Biochemist: The target is a DUF4406 domain-containing protein from Bacteroides: MNKSVYISLPITGIPHQYVKRKSDLIKKALKQKGYIPISPLEISPEPDKPISYYMGRDIMALLECQAVFFCRGWEKSNGCLLEYHAAQIYGLELIFEEGTEKSLEKVQNAFCSHCGSASVCNRHTQLRGGCQSLLLFTFKVEEALWNK

The starting nanobody, numbered sequentially along its chain, is: QVQLVESGGGSVQAGGSLRLSCAASGRTFSIYLVAWFRQAPGKERENVAVINLDDGDTYYAESVKGRFTISRDNAKNTVYLQMNSLKPEDTAVYYCAANTKRYQRHVTEETYDYWGQGTQVTVSS

Predicted complex (target, then binder):
């Protein structure tokens, strides 16, 4: 049985022809490696639905997969960040597009920086397996965004 | 509520350069995306470049990638399309368009709210 992989790519606010082209390239590459790619563009192809429709269906599809493939730019997308944390919490395999390793480090370092601060998060040293729990991260994300 | 005026079109020899300008007026603070489209005779209109005015991200059609550069001057409310290494295939009427709706899942040609009148670019052999 081939492993199913959800494609986490930025969609909202991006010209659709570029999103579709990226999705098609990723699907082709994943198929060549023996994966079964699941693209959010096929999950919810309709335009003009509310965010709850898209994200609800996307998270449902993601949680049925065995892995998630994160595309370049994922760290700047609210949808991809939600998908990252869902995949992390539920123990899905995380696969990153080549050249996004620094983006992952930035997200993890931002979380660790907030955890190392008394005002943001004080649990990173108490969590087995590093800073992969979302509990304290979600408490302090808003403060960090406002201070930028 | 937003008006867009293109300028900078004209005739140029293959291999040459042109710079198009898209000057915005009216409620310019509401503009989220600015795009350049082009339509050659007998062909469908196509998007060639887009700039996101909130974060500066840019997107290009493959046919122009590496040759065209979209940029902005916020002080002048103007977006530019620098077209280098021009080919006869780039001959078209070029349109500037603005999208004022953030958070659309499907950003397509139909989602652009405001359009300029177009400017002709002709590239001769």
């Amino acid at each position: 049985m081939n492993k199913s992989v959800y494609i986490s790519l930025p969609i909202t606010g991006i010209p659709h022809q570029y999103v579709k082209r990226k999705s098609d390239l990723i699907k082709k590459a994943l198929k060549q490696k023996g994966y079964i790619p699941i693209s959010p563009l096929e999950i919810s192809p309709e335009p003009d639905k509310p965010i709850s429709y898209y994200m609800g269906r996307d998270i449902m599809a993601l949680l049925e997969c065995q892995a998630v493939f994160f595309c370049r730019g994922w760290e700047k997308s609210n949808g991809c960040l939600l998908e990252y944390h869902a995949a992390q919490i539920y123990g899905l395999e995380l696969i990153f597009e080549e050249g996004t390793e620094k983006s992952l480090e930035k997200v993890q370092n931002a979380f660790c920086s907030h955890c190392g601060s008394a005002s943001v998060c004080n649990r990173h040293t108490q969590l087995r397996g590093g800073c992969q729990s979302l509990l304290l991260f979600t408490f302090k994300v808003e403060e960090a965004l406002w201070n930028k | 509520q937003v008006q867009l005026v293109e300028s900078g079109g004209g005739s140029v020899q293959a291999g040459g350069s042109l710079r198009l300008s898209c000057a915005a007026s009216g409620r310019t603070f509401s503009i989220y995306l600015v795009a350049w489209f082009r339509q050659a005779p007998g062909k469908e209109r196509e998007n060639v470049a887009v700039i996101n005015l909130d974060d500066g991200d840019t997107y290009y059609a493959e046919s122009v990638k590496g040759r065209f550069t979209i940029s902005r001057d916020n002080a002048k409310n103007t977006v530019y399309l620098q077209m280098n290494s021009l080919k006869p295939e780039d001959t078209a009427v070029y349109y500037c368009a603005a999208n004022t709706k953030r958070y659309q899942r499907h950003v397509t040609e139909e989602t652009y709210d405001y359009w300029g009148q177009g400017t002709q670019v002709t590239v001769s052999s």

Structural biologist: All structures here are computer models, and their effects on binding are predicted rather than measured.

Biochemist: What happens in the mutant with V50M and D57E in CDR2, plus R105I and V107L in CDR3?

Structural biologist: It is expected to hurt badly, and the model cannot place it reliably. In the starting binder, V50 touches target P15, D57 pairs with target K76, R105 forms a salt bridge with target D58, and V107 lies along the target's G13 to P15 loop. Isoleucine cannot keep R105's charge pair, and the other replacements are larger than the originals, but no single edit can be blamed.

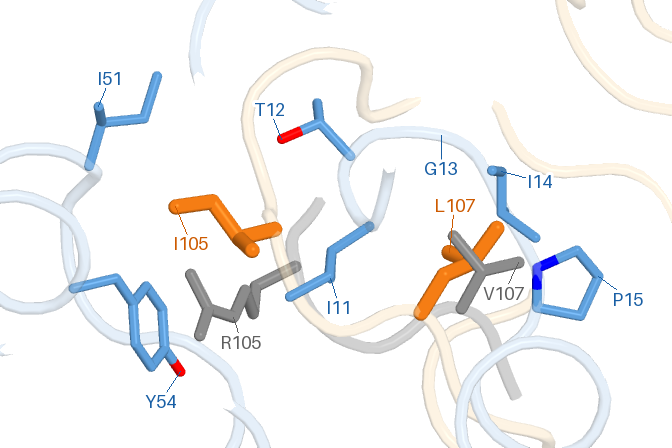
R105I and V107L near target I11 to P15, I51 and Y54, with old side chains gray, new ones orange and target residues blue. These views use one predicted model apiece and draw its polar contacts as dashes; the text follows the consensus of the predictions, so the two can differ.

Biochemist: How about D57Y, Q104G, H106Y and E110D together?

Structural biologist: Little change is expected, so the starting design remains the incumbent. The pose shifts. Binder Y57 trades the salt bridge for contact with target P10, I14, G73 and K76, while G104 makes a backbone hydrogen bond to target K49 instead of G13. Binder Y106 meets target H16 and L41, and position 110 still has no stable partner. Gains and losses may cancel.

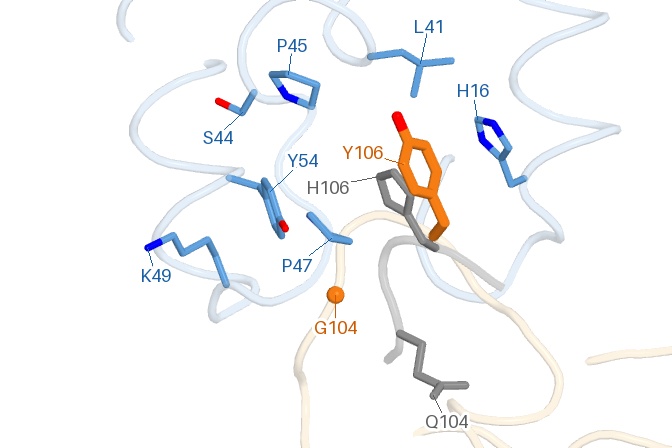
H106Y and Q104G with target H16, L41, P45, P47 and K49.

Biochemist: And R105V alone?

Structural biologist: That is expected to hurt. The binder's arginine rests against target I11 and Y54 while pairing with D58. Valine touches target Y54 and I51 but loses the salt bridge, and the hydrogen bonds from binder Y32 and Q104 to target G13 go too. The site seems to suit a long side chain with a positive tip.

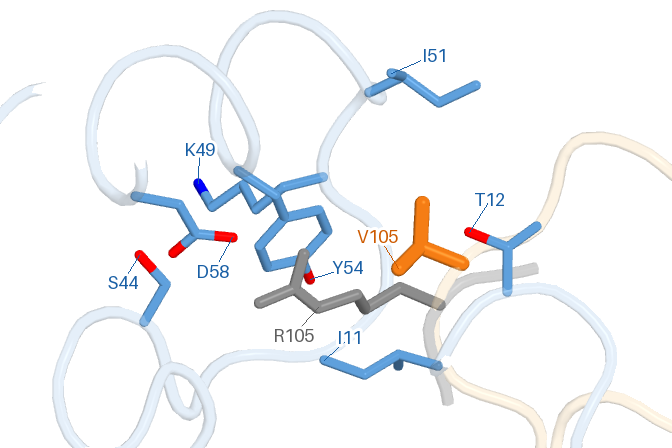
R105V with target I11, I51, Y54 and D58.

Biochemist: What does H106Y do by itself?

Structural biologist: It is expected to help, and this mutant becomes the incumbent. Histidine touches target H16, P45 and P47 and hydrogen-bonds to the P45 backbone. Tyrosine keeps target H16 and P45, adds I11, L41, E46 and Y54, and bonds to the S44 backbone instead. The larger ring probably fills this partly hydrophobic pocket better, outweighing the lost contact between binder N47 and target Y18.

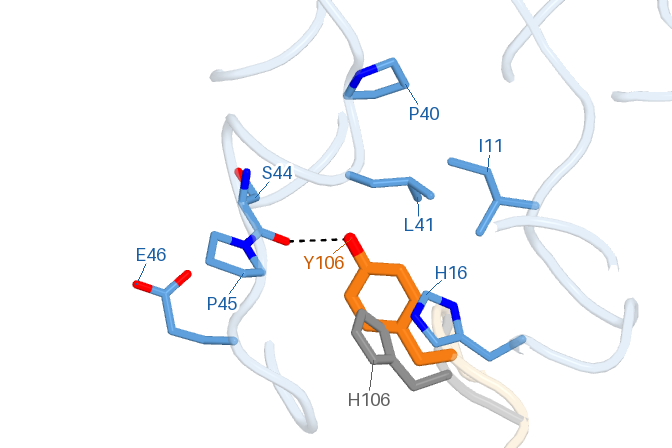
H106Y with target I11, H16, L41, S44, P45 and E46.

Biochemist: On that background, what about Y32L, Y59R, Y106Q and V107T?

Structural biologist: The combination is expected to hurt severely, and no dependable binding arrangement emerges. In the incumbent, binder Y32 touches target G13, Y59 covers target I14, P15 and Y18, and Y106 and V107 occupy the pocket and adjoining loop. Removing aromatic rings and adding polar groups on this largely nonpolar surface is a plausible cause, though the edits cannot be separated.

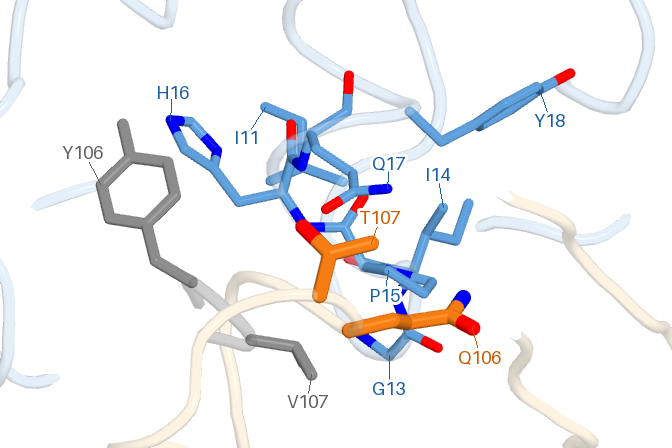
Y106Q and V107T laid onto the earlier design's pose, with target I11 and G13 to Y18.

Biochemist: What comes of Q104K?

Structural biologist: It is expected to make little difference, and the incumbent stays. The binder's glutamine only grazes target T12, G13 and D48, whereas lysine forms a salt bridge with D48. An exposed charge pair competes with water, which may be why it brings no clear gain.

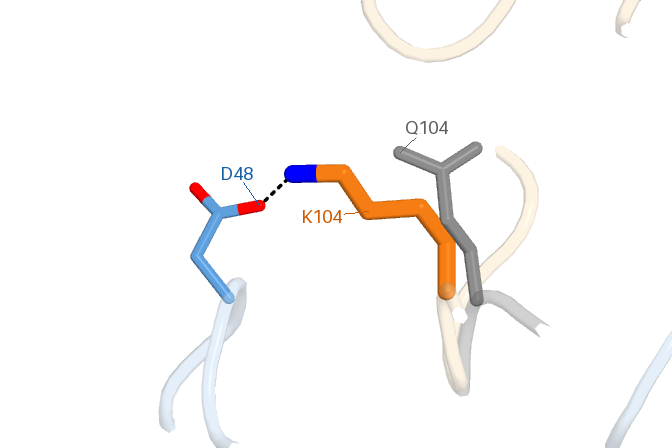
Q104K with target D48.

Biochemist: Take Y59F, R105W, Y106K and T108Y as one mutant.

Structural biologist: Those are expected to hurt a great deal, leaving the binder's placement uncertain. Binder position 59 keeps its ring, but tryptophan at 105 cannot pair with target D58, and lysine puts a charge where Y106 meets target I11 and L41. Binder T108, which only brushes target H16, becomes much bulkier. Any of these could contribute.

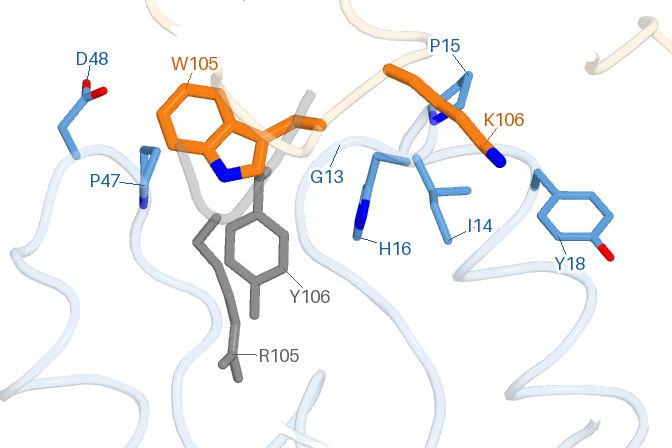
Y106K and R105W laid onto the earlier design's pose, with target G13 to H16, Y18, P47 and D48.

Biochemist: In CDR1, how does L33Y fare?

Structural biologist: It is expected to hurt heavily. The binder's leucine just skims target G13, while tyrosine presses against it and hydrogen-bonds to its backbone. However, binder Y32 loses G13 and binder Y59 loses target P15. The big ring may displace the loop from its other partners, so a new hydrogen bond is no guarantee of progress.

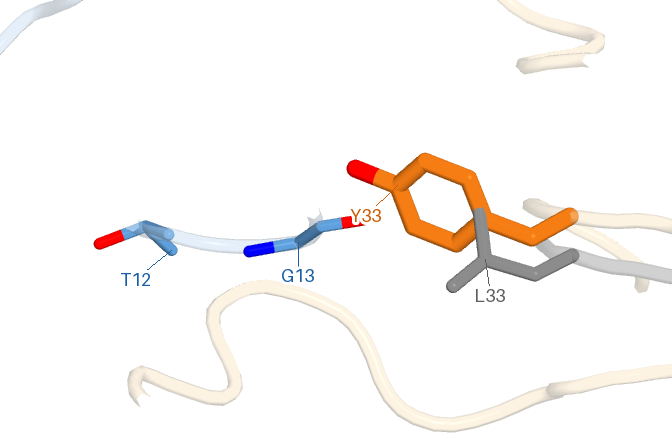
L33Y with target T12 and G13.

Biochemist: And V107Q, back in CDR3?

Structural biologist: The expected effect is roughly neutral, so it is not kept. The binder's valine lies against target G13, I14 and P15. Glutamine instead touches target T12 and bonds to the G13 backbone, while binder Y106 loses target P45. Both residues make the same main-chain hydrogen bond with target H16, which may explain the tolerance.

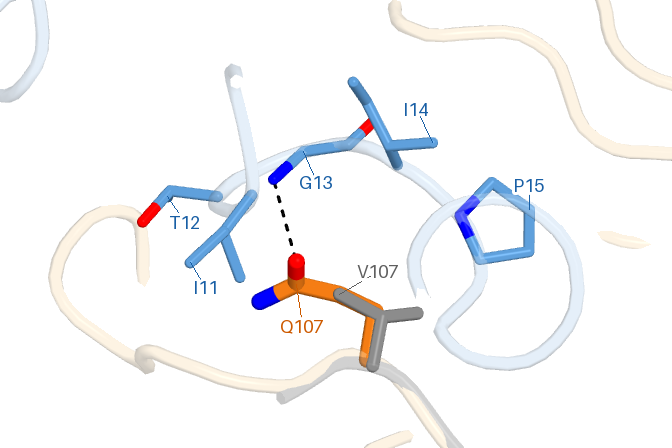
V107Q with target I11 to P15.

Biochemist: What does Y32T do?

Structural biologist: No real change is expected, and the incumbent stands. Binder position 32 loses its contact with target G13. Elsewhere, binder N47, Y60 and R105 gain hydrogen bonds to target Y18, R21 and P40, respectively. The ring at 32 appears dispensable.

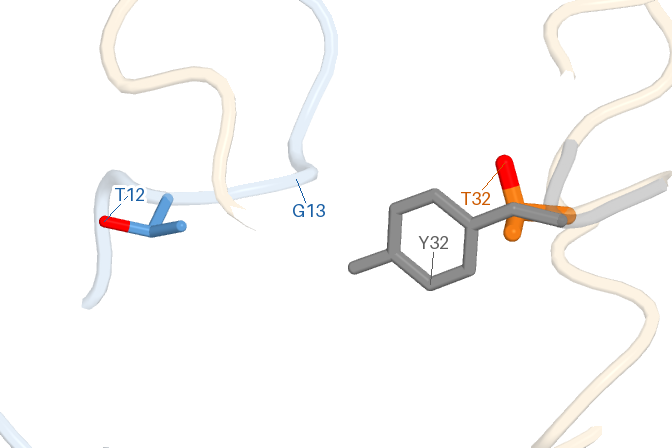
Y32T with target T12 and G13.

Biochemist: And the neighbouring edit, L33T?

Structural biologist: This one is expected to hurt. Threonine, like leucine, hardly reaches target G13, but binder Y59 loses target P15, and binder Y106 loses target I11 and L41. Since both a larger and a smaller replacement disturb Y59, I infer that L33 helps position the binding loops.

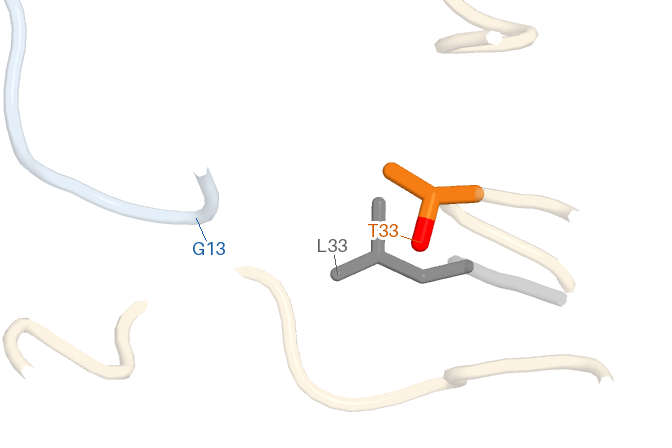
L33T with target G13.

Biochemist: What is the prediction for Y106N?

Structural biologist: It is expected to hurt. Asparagine hydrogen-bonds to target H16 and touches P47, but gives up the tyrosine's contacts with target I11, L41, P45, E46 and Y54, and its bond to S44. A short polar side chain probably leaves too much of the pocket empty.

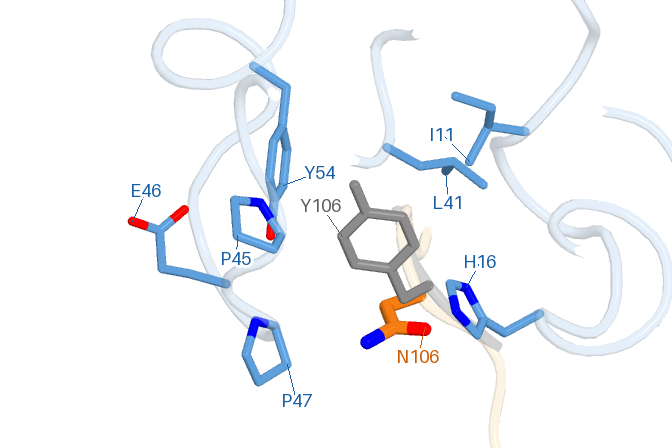
Y106N with target I11, H16, L41, P45, P47 and Y54.

Biochemist: How about N99H, at the start of CDR3?

Structural biologist: That edit is expected to help, giving a new incumbent. Neither residue makes lasting contact with the target. Binder N47 regains its hydrogen bond to target Y18, but that also happens in mutants that fare worse, so the contacts do not explain the gain. An effect on CDR3's shape is possible.

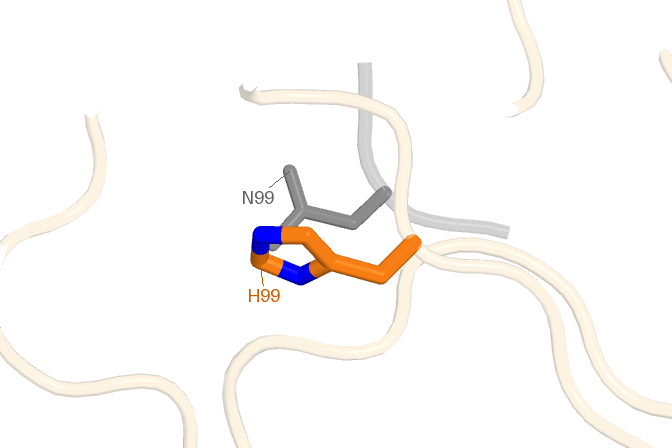
N99H, with no target residue close enough to be drawn.

Biochemist: With H99 in place, what about L53S in CDR2?

Structural biologist: It is expected to leave binding about the same, and is not carried forward. Neither leucine nor serine engages the target, consistent with a tolerant position outside the interface.

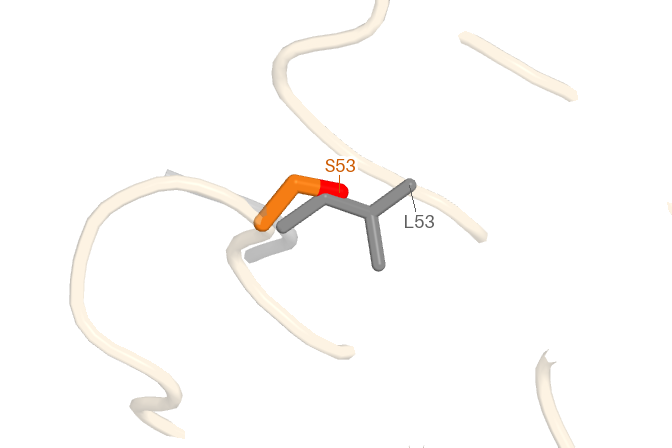
L53S, with no target residue near enough to show.

Biochemist: And D57N in the same loop?

Structural biologist: It is expected to hurt. Binder D57 has no consistent target partner in the incumbent, and neither does asparagine, so direct contacts offer no explanation. The negative charge may matter, given the starting design's salt bridge to target K76, but that is conjecture.

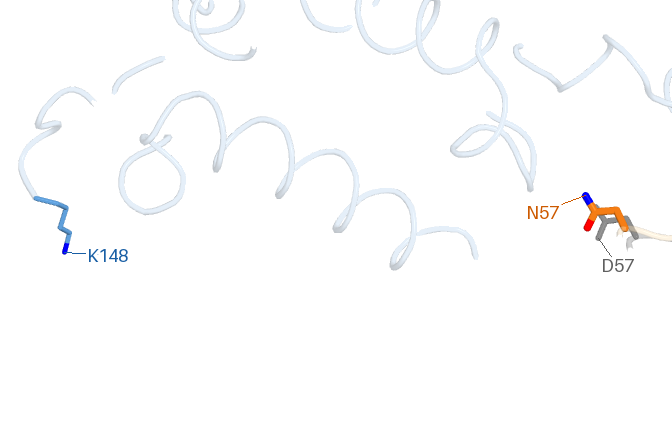
D57N with target K148.

Biochemist: What about combining Y32L, V34M, L53S and Q104K?

Structural biologist: Together they are expected to help, and the mutant takes over as incumbent. Binder L32 only grazes target G13, where tyrosine had a hydrogen bond, and M34 and S53 stay off the target. Binder K104 swaps a backbone bond with target G13 for a salt bridge to D48. Binder Y103 gains target T12 and I51, and Y60 gains a backbone bond to target Y18, although N47 loses its bond there and Y106 loses target Y54. L53S and Q104K were each neutral alone on earlier incumbents, and the other edits are not isolated, so the credit belongs to the set.

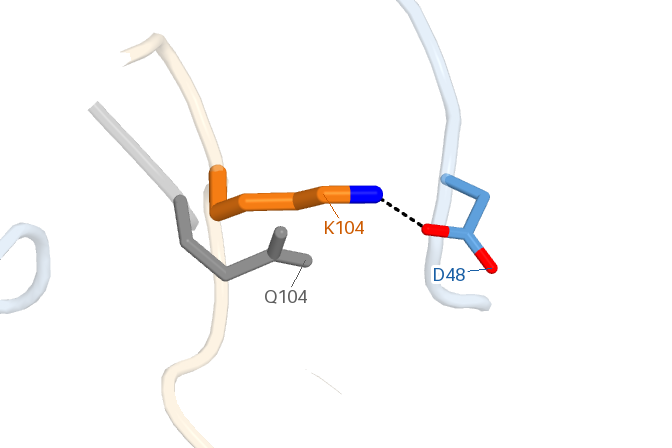
Q104K beside target D48.

Biochemist: What does Y106P do to that design?

Structural biologist: It is expected to hurt sharply, and the model finds no convincing way to seat the binder. Proline cannot reproduce the tyrosine's reach across target I11, H16, L41 and P45, or its hydrogen bond to S44. It also constrains the backbone, which may distort CDR3.

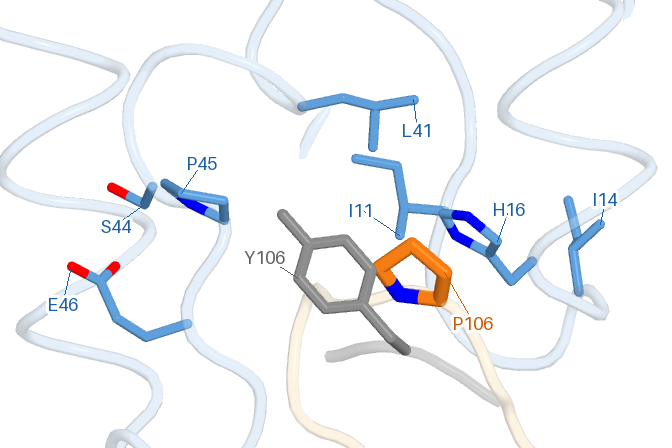
Y106P with target I11, H16, L41, S44 and P45.

Biochemist: And Y106V?

Structural biologist: It too is expected to hurt badly. Valine touches only target H16 and P47, losing I11, L41, P45 and the S44 bond, while binder Y103 loses target T12 and I51. A restored salt bridge between binder D57 and target K76 does not make up for it. Hydrophobicity alone seems insufficient without the ring's size and reach.

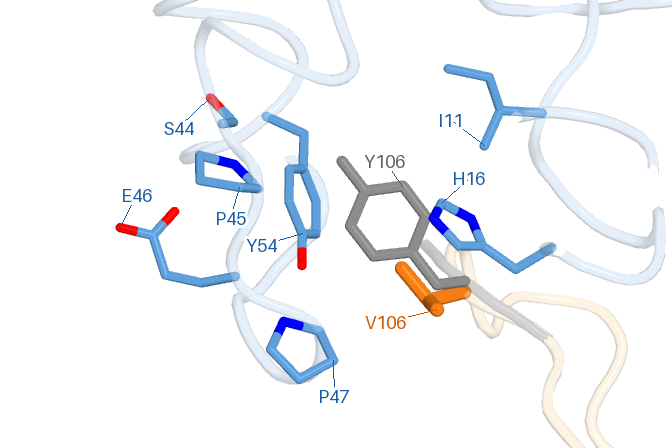
Y106V with target I11, H16, S44, P45 and P47.

Biochemist: Which design comes out best overall?

Structural biologist: The incumbent carrying Y32L, V34M, L53S, N99H, Q104K and H106Y. It is predicted to bind far better than the start, with a confidently modelled interface. Its sequence is: QVQLVESGGGSVQAGGSLRLSCAASGRTFSILLMAWFRQAPGKERENVAVINSDDGDTYYAESVKGRFTISRDNAKNTVYLQMNSLKPEDTAVYYCAAHTKRYKRYVTEETYDYWGQGTQVTVSS

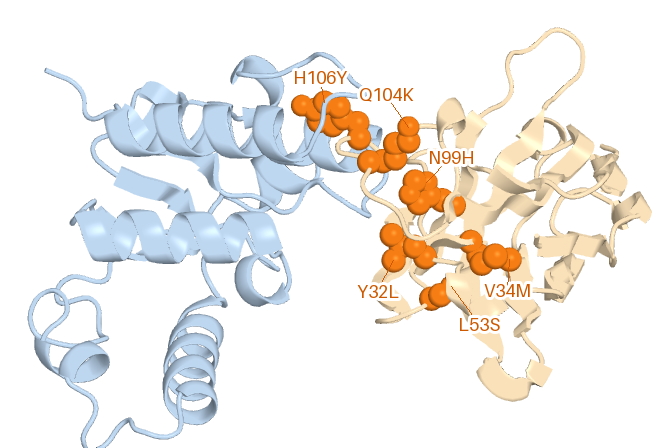
The final complex, with the target pale blue, the binder pale orange and side chains that differ from the start as orange spheres.

Biochemist: So what does this target want from a binder?

Structural biologist: The predictions favor an interface led by CDR3. Binder position 106 does best with tyrosine, spanning target I11, H16, L41 and P45 and bonding to the S44 backbone. Position 105 favors arginine, lying against target I11 and Y54 and pairing with D58. Position 107 bonds through its backbone to target H16 and accepts valine or glutamine. Binder Y103 covers target T12, I51 and Y54, and K104 pairs with target D48, though that pair alone brings no clear gain.

Beside these, binder V50 and Y59 offer nonpolar surface to target P15, with Y59 also covering I14 and Y18. The backbones of binder Y60 and A61 bond to target Y18, and binder E62 pairs with target R21, although binder K65 puts a like charge nearby. None of these is tested by a single edit.

The predictions also favor keeping binder L33, D57 and H99, despite their sparse direct contacts, while positions 32 and 53 are more forgiving. They argue against small residues or proline at 106, valine at 105, tyrosine or threonine at 33, asparagine at 57, and replacing several of the central contact residues at once.